The target was the SseB protein N-terminal domain-containing protein from Microterricola, possibly a single domain of it.

Target sequence: MSAARPATALERAIARAQQGSISPVTLLWTLSASEIVLLGMEKPPAGALPSSPFLLEDGAKTLLALFTHEDRAQPFLEANPATAPVSGMTVLTRLPDGLGIIVNPGSRLGCEIPAASISEFVEELLSTVIEGSDHAARADAHAVGLRPRIASPCTAQLV

Starting minibinder sequence: METLRRLLDKYEAEVEESGDDEDRLLYAIFKDIFQFLELYEEDDDDDDEDFRRVRDRLMEYIRAALDARRRRRRRR

Every structure and binding outcome here came from computer prediction, and none was measured.

## Mutant 1

The starting design was our first template, and this mutant changed Asp32 to Gln, Val54 to His and Arg75 to Thr. In the binder's second helix, Asp32 had hydrogen-bonded to the target's Ser23 and Thr26. In the third, Val54 had nestled against the target's Ala9, Ala33 and Ser34, while Arg75 made no lasting contact.

With these swaps, the predicted binding was far weaker, and the template stayed. The complex was too uncertain to read new contacts from. Histidine may have been too bulky for valine's niche, but we could not separate the three mutations.

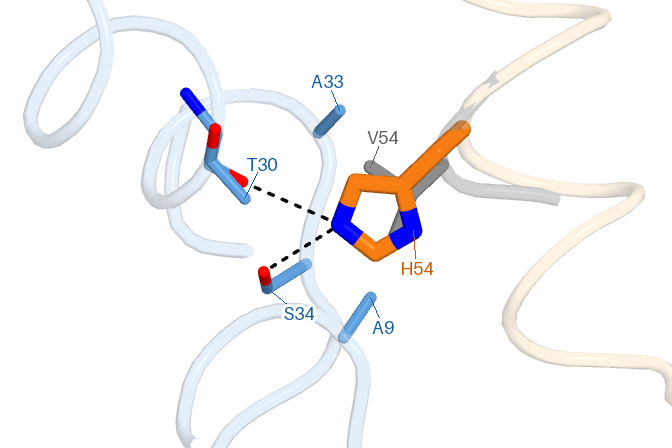
Val54 to His beside the target's Ala9, Thr30, Ala33 and Ser34, with the old side chain gray, the new one orange and target residues blue. Dashes in these pictures mark polar contacts in a single prediction; the discussion ignores those that don't recur across predictions.

## Mutant 2

Next came Asp43 to Gln and Asp50 to Lys. Asp43 had formed a salt bridge with the target's Arg12. Asp50, in the third helix, had rested on the target's Thr8 and hydrogen-bonded to its Ala9 backbone.

Under these mutations, the modelled interface became weaker, so we kept the template. Gln43 still hydrogen-bonded to that arginine, without the charge attraction, and Lys50 lost hold of the target. Lysine cannot accept a hydrogen bond from a backbone amide as aspartate can, which may have mattered.

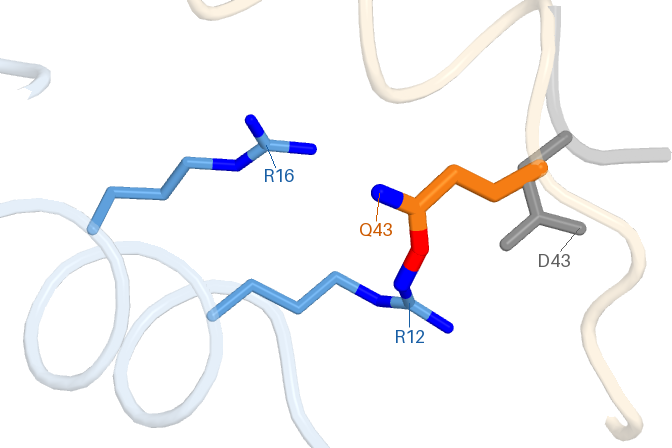
Asp43 to Gln, with the target's Arg12 and Arg16.

## Mutant 3

Here the binder took Glu12 to Arg and Leu39 to Glu. Glu12, in the first helix, had no steady partner, while Leu39, in the second, had lain against the target's Arg16.

The predicted verdict was improvement, and this became the template. Glu39 formed a salt bridge with the target's Arg16, while the binder's new Arg12 stayed out of contact. Giving a positive side chain an acidic partner was the likelier cause, though it was not tested alone.

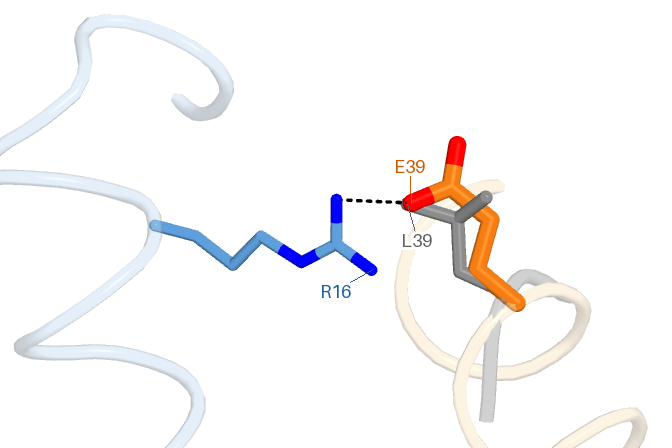
Leu39 to Glu, with the target's Arg16.

## Mutant 4

This mutant combined Leu25 to Met, Leu58 to Trp and Arg71 to Tyr. Leu58, in the third helix, had sat against the target's Trp29 and Ala33. Arg71 had only brushed the target's Glu131 and Gly132, and Leu25 had no regular contact.

For this variant, the predicted binding was much worse, and the template held. Trp58 touched the target's Trp29 but not its Ala33, Met25 grazed its Leu125, and Tyr71 made no lasting contact. Hydrogen bonds from the binder's Asp32, Tyr40 and Arg57 to the target backbone vanished, suggesting that the large indole disturbed the fit.

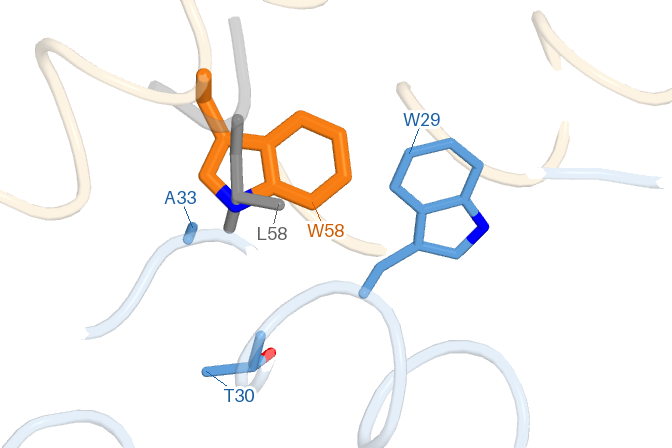
Leu58 to Trp, with the target's Trp29, Thr30 and Ala33.

## Mutant 5

Two aromatics in the second helix changed, Phe36 to Asn and Tyr40 to Leu. Phe36 had touched the target's Arg12, Ala13, Arg16 and Ile22. Tyr40 had met the target's Ala9 and Arg12, hydrogen-bonding to the alanine's backbone.

In simulations, this mutant was predicted to bind about as favorably as the template, which we retained. Asn36 hydrogen-bonded to the target's Arg16, and Leu40 stayed against its Ala9 and Arg12. The binder shifted, losing Asp32's hydrogen bonds but bringing Leu26 and Ile29 onto the target's Trp29. Gains and losses apparently balanced.

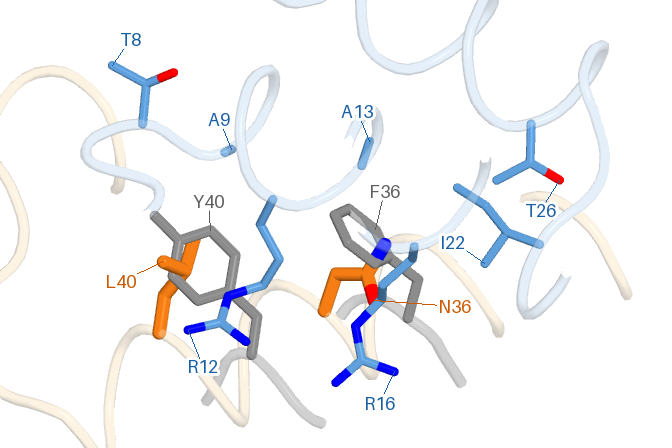
Phe36 to Asn and Tyr40 to Leu, with the target's Thr8, Ala9, Arg12, Ala13, Arg16, Ile22 and Thr26.

## Mutant 6

Then came Phe36 to Tyr, Asp43 to Glu and Arg53 to Asp. Phe36 had occupied the patch around the target's Ala13 and Ile22, Asp43 had paired with its Arg12, and Arg53 had skimmed its Glu35.

These swaps gave a weaker predicted binder, and were dropped. Tyr36 hydrogen-bonded to the target's Ala13 backbone but left its Arg12 and Arg16, while Glu43 paired with both. Asp53 made no steady contact, and the binder's Arg57 lost its salt bridge to the target's Glu35. An added acid near that glutamate may have been unwelcome.

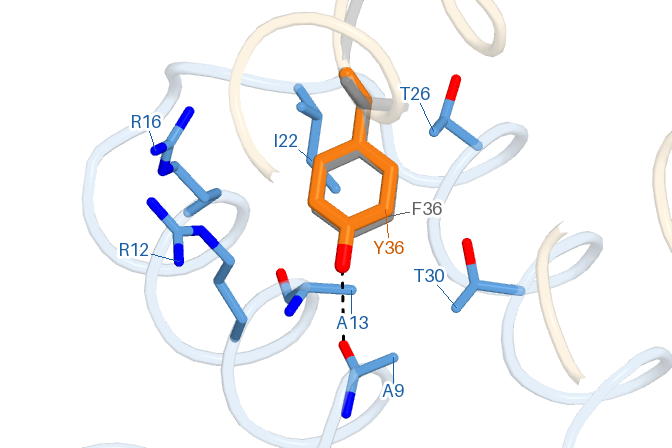
Phe36 to Tyr, with the target's Ala9, Arg12, Ala13, Arg16, Ile22, Thr26 and Thr30.

## Mutant 7

The mutations here were Asp44 to Val and Ala68 to Arg. Asp44 sat in a binder loop without a steady partner, and Ala68, in the third helix, had just grazed the target's Thr128 and Gly132.

The computed interface became stronger, giving us a new template. Val44 stayed out of contact, but Arg68 hydrogen-bonded to the target's Thr128 and lay along its Glu131. The binder shifted, again trading Asp32's hydrogen bonds for contacts with the target's Trp29. Arginine probably helped by spanning a gap that alanine could not.

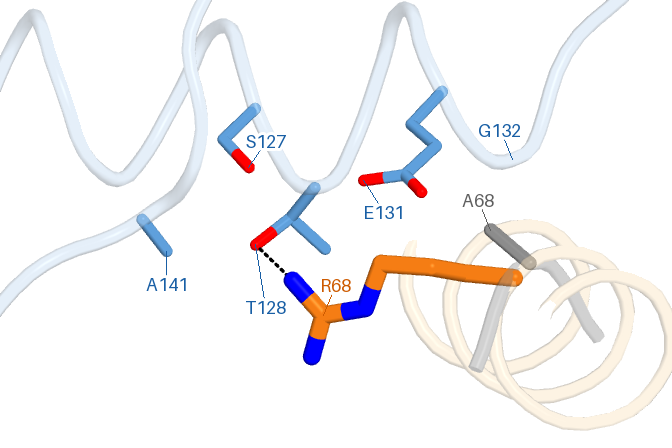
Ala68 to Arg, with the target's Ser127, Thr128, Glu131, Gly132 and Ala141.

## Mutant 8

This one carried Ser18 to Thr and Phe30 to Trp. Ser18, in the first helix, had no stable contact, and Phe30, in the second, had leaned on the target's Trp29.

The predicted verdict was impairment, so the template remained. Thr18 stayed clear, and Trp30 touched the target's Trp29 and Thr128. However, the binder's Arg68 lost its hydrogen bond to that threonine, and Tyr61 lost touch with the target's Leu125. In this setting, the larger ring may have displaced useful contacts.

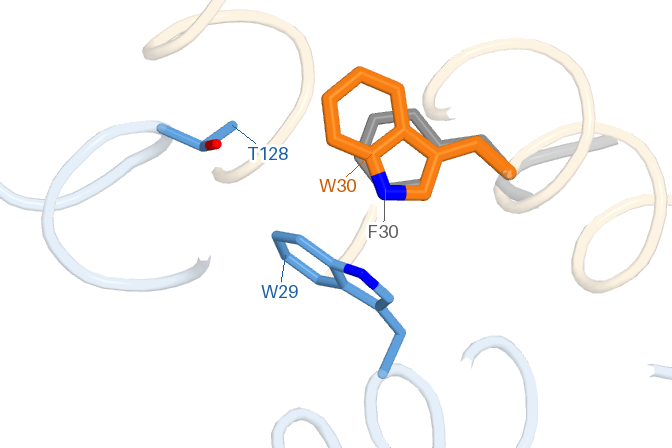
Phe30 to Trp, with the target's Trp29 and Thr128.

## Mutant 9

We then had Phe34 to Tyr, Tyr40 to Val and Arg72 to Ile. Phe34 had no steady partner. Tyr40 had touched the target's Thr8, Ala9 and Arg12 and hydrogen-bonded to its Ala7 backbone, while Arg72 had paired with its Glu131.

This variant was predicted to bind better and became the template. Val40 retained only the target's Arg12, and neither Tyr34 nor Ile72 held a contact. But the binder shifted, so that Phe36 reached the target's Thr26 and Arg57 regained its Ala33 backbone and Glu35. Perhaps the smaller residue at 40 allowed a better seating.

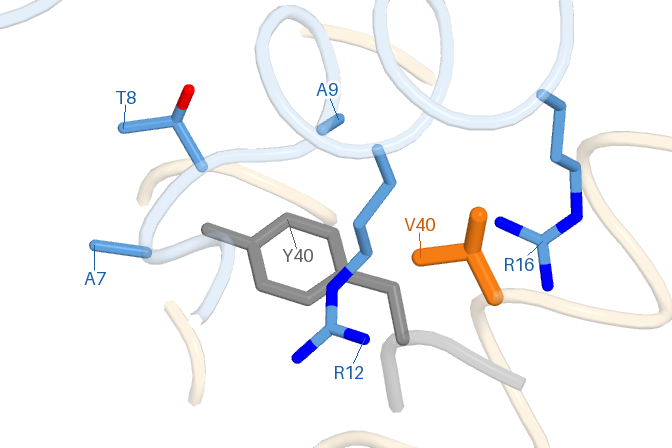
Tyr40 to Val, with the target's Ala7, Thr8, Ala9, Arg12 and Arg16.

## Mutant 10

This mutant made Ile33 to Leu, Arg53 to Tyr and Arg57 to Pro. Ile33, in the second helix, had pressed against the target's Thr26 and Trp29. Both arginines had touched the target's Glu35, with Arg57 forming a salt bridge and also hydrogen-bonding to the target's Ala33 backbone.

In simulations it was predicted to bind less favorably than the template, which stayed. Leu33 and Tyr53 remained beside their old partners, but Pro57 scarcely reached the target's Ala33. Proline was the main suspect, since it removed those polar bonds and tends to distort helices.

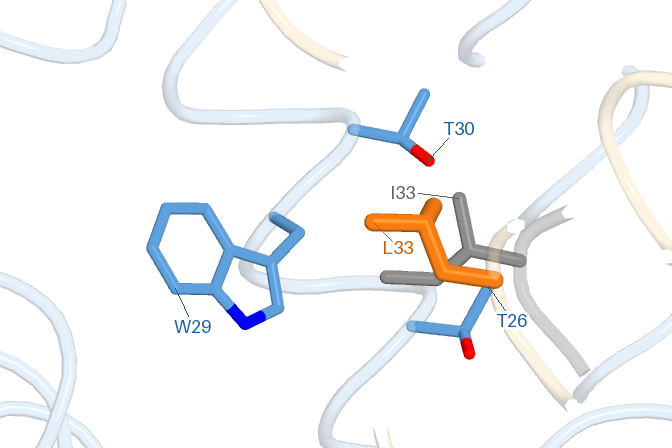
Ile33 to Leu, with the target's Thr26, Trp29 and Thr30.

## Mutant 11

Next were Ile33 to Val and Ile72 to His. Ile33 had contacted the target's Thr26 and Trp29, whereas Ile72 had no lasting partner.

With these swaps, the predicted binding was much like the template's, and we did not adopt them. Val33 preserved both contacts, and His72 stayed off the target. A slightly smaller branched hydrophobe seemed sufficient at 33.

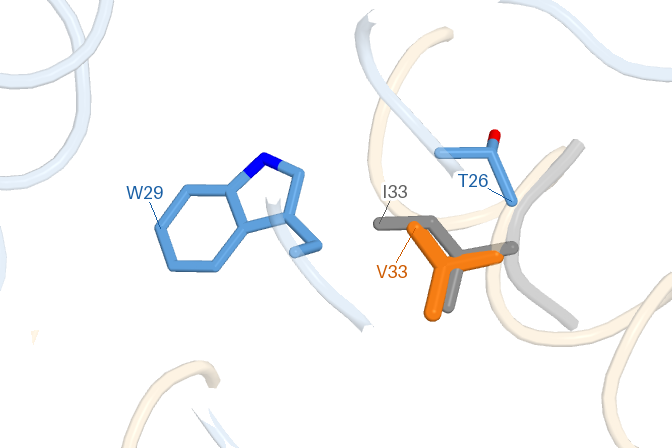
Ile33 to Val, with the target's Thr26 and Trp29.

## Mutant 12

Here we had Ile33 to Ser and Asp50 to Met. Ile33 had rested on the target's Thr26 and Trp29, and Asp50 had held its Thr8 and its Ala9 backbone.

The modelled interface became far weaker, leaving the template in place. Ser33 hardly reached either partner, and Met50 touched the target's Thr8 without the hydrogen bond to Ala9. The binder's Arg57 also lost its polar bonds. Giving up hydrophobic cover, a backbone anchor, or both could have caused the drop.

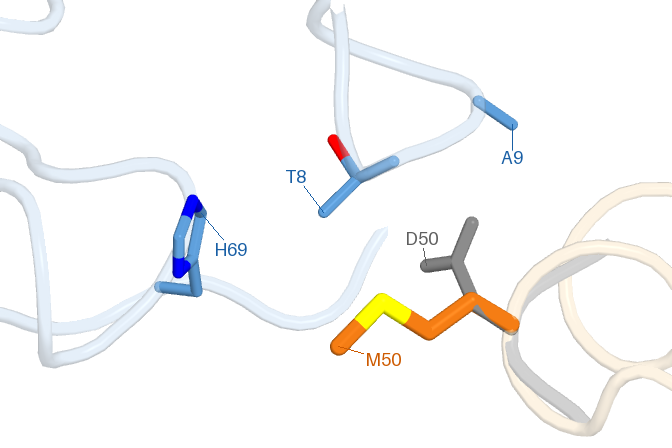
Asp50 to Met, with the target's Thr8, Ala9 and His69.

## Mutant 13

This mutant brought Val15 to Ala, Leu25 to Arg and Phe30 to Trp. Neither Val15 nor Leu25 had a steady contact, while Phe30 had lain against the target's Trp29.

The computed verdict was improvement, and this became the template. Ala15 stayed clear, and Arg25 formed a salt bridge with the target's Glu124, although the binder's Glu22 also drew near that like charge. Trp30 remained on the target's Trp29, and Arg68 gained a hydrogen bond to the target's Leu126 backbone. Since Trp30 had appeared in a losing mutant earlier, the salt bridge was the more plausible source of the gain.

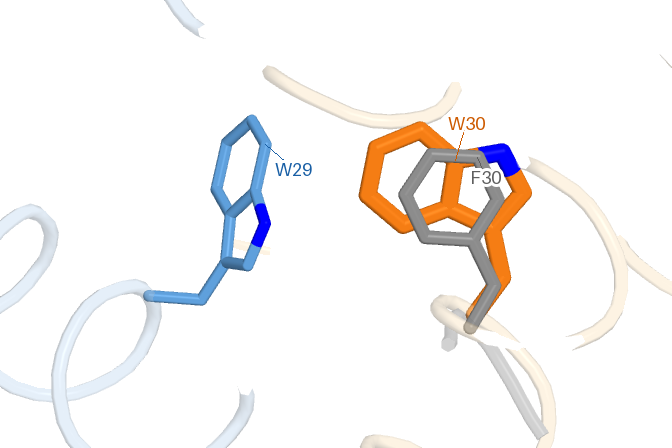
Phe30 to Trp, with the target's Trp29.

## Mutant 14

Then came Trp30 to Leu, Asp50 to Leu and Arg68 to Val. Trp30 had met the target's Trp29, and Asp50 its Thr8 and Ala9. Arg68 had lain along the target's Ser127 and Thr128, hydrogen-bonding to the backbone of its Leu126 and Ile130.

This variant was predicted to bind far worse, and the template stood. Leu30 lost contact, Leu50 only skimmed the target's Ala7, and Val68 kept just its Thr128. Asp32's hydrogen bonds returned, evidently without compensating. These aliphatic side chains could not replace the backbone bonds, though the blame could not be apportioned.

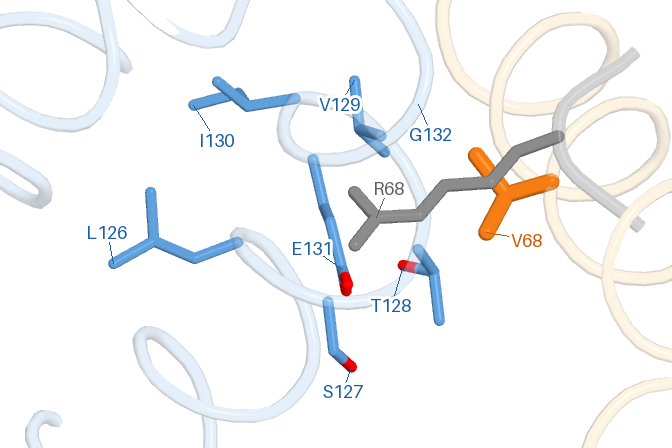
Arg68 to Val, with the target's Leu126, Ser127, Thr128, Val129, Ile130, Glu131 and Gly132.

## Mutant 15

This one paired Phe36 to Tyr with Ala64 to Leu. Phe36 had touched the target's Arg12, Ala13, Arg16, Ile22, Thr26 and Thr30, while Ala64 had grazed its Thr128 and Val129.

Its modelled binding was less favorable than the template's, and it was set aside. Leu64 gained no firmer contact. Tyr36 again hydrogen-bonded to the target's Ala13 backbone but lost its Arg12, and now its Thr30 too. As the smaller asparagine had been tolerated, the trouble may have been tyrosine's extra length rather than its polarity.

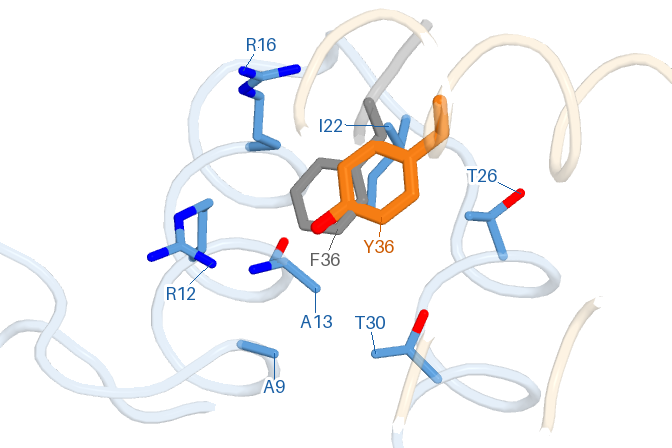
Phe36 to Tyr, with the target's Ala9, Arg12, Ala13, Arg16, Ile22, Thr26 and Thr30.

## Mutant 16

The mutations were Arg53 to Met and Arg73 to Asn, both in the third helix. Arg53 had leaned on the target's Glu35 without a salt bridge, and Arg73 had no regular partner.

These swaps left the predicted binding about the same, and the template was kept. Met53 lay against the target's Ser34 and Glu35, and Asn73 stayed clear. Position 53 apparently did not need its positive charge.

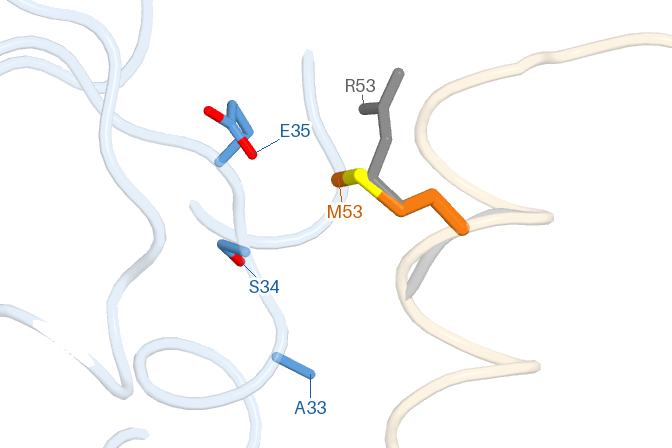
Arg53 to Met, with the target's Ala33, Ser34 and Glu35.

## The design and its target

The best design was mutant 13, which also carried the mutations from mutants 3, 7 and 9. It was predicted to bind far better than the start, with a confidently modelled interface.

Final sequence: METLRRLLDKYRAEAEESGDDEDRRLYAIWKDIYQFLEEVEEDVDDDDEDFRRVRDRLMEYIRAALDRRRRIRRRR

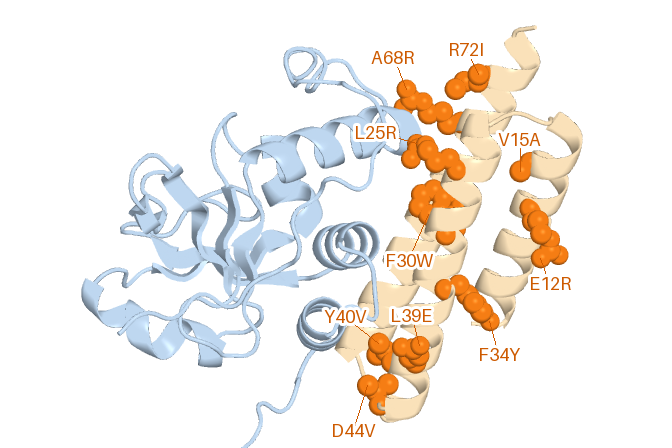
The whole final complex, with the target pale blue, the binder pale orange and side chains differing from the start as orange spheres.

The predictions favored a hydrophobic center around the target's Trp29 and Ala33, supplied by the binder's second and third helices. That meant an aromatic at binder position 30, isoleucine or valine at 33, and the original Val54, Leu58 and Tyr61. Nearby, Phe36 covered the patch around the target's Ala13 and Ile22, and a compact valine suited position 40.

Around this center, they favored complementary charges and bonds to the target's backbone. The binder's Glu39 and Asp43 faced the target's Arg16, Arg25 met its Glu124, Arg57 held its Ala33 and Glu35, and Arg71 paired with its Glu131. Asp50 anchored the target's Ala9 backbone, and Arg68 the backbone at its Leu126 and Ile130. Asp32's hydrogen bonds appeared dispensable.

Because mutations always came in groups, the warnings remain inferences. The predictions argued against bulky rings at binder positions 54 and 58, serine at 33, tyrosine at 36, proline at 57 and valine at 68. They argued most consistently for keeping Asp50, since every mutant that replaced it was predicted to bind worse.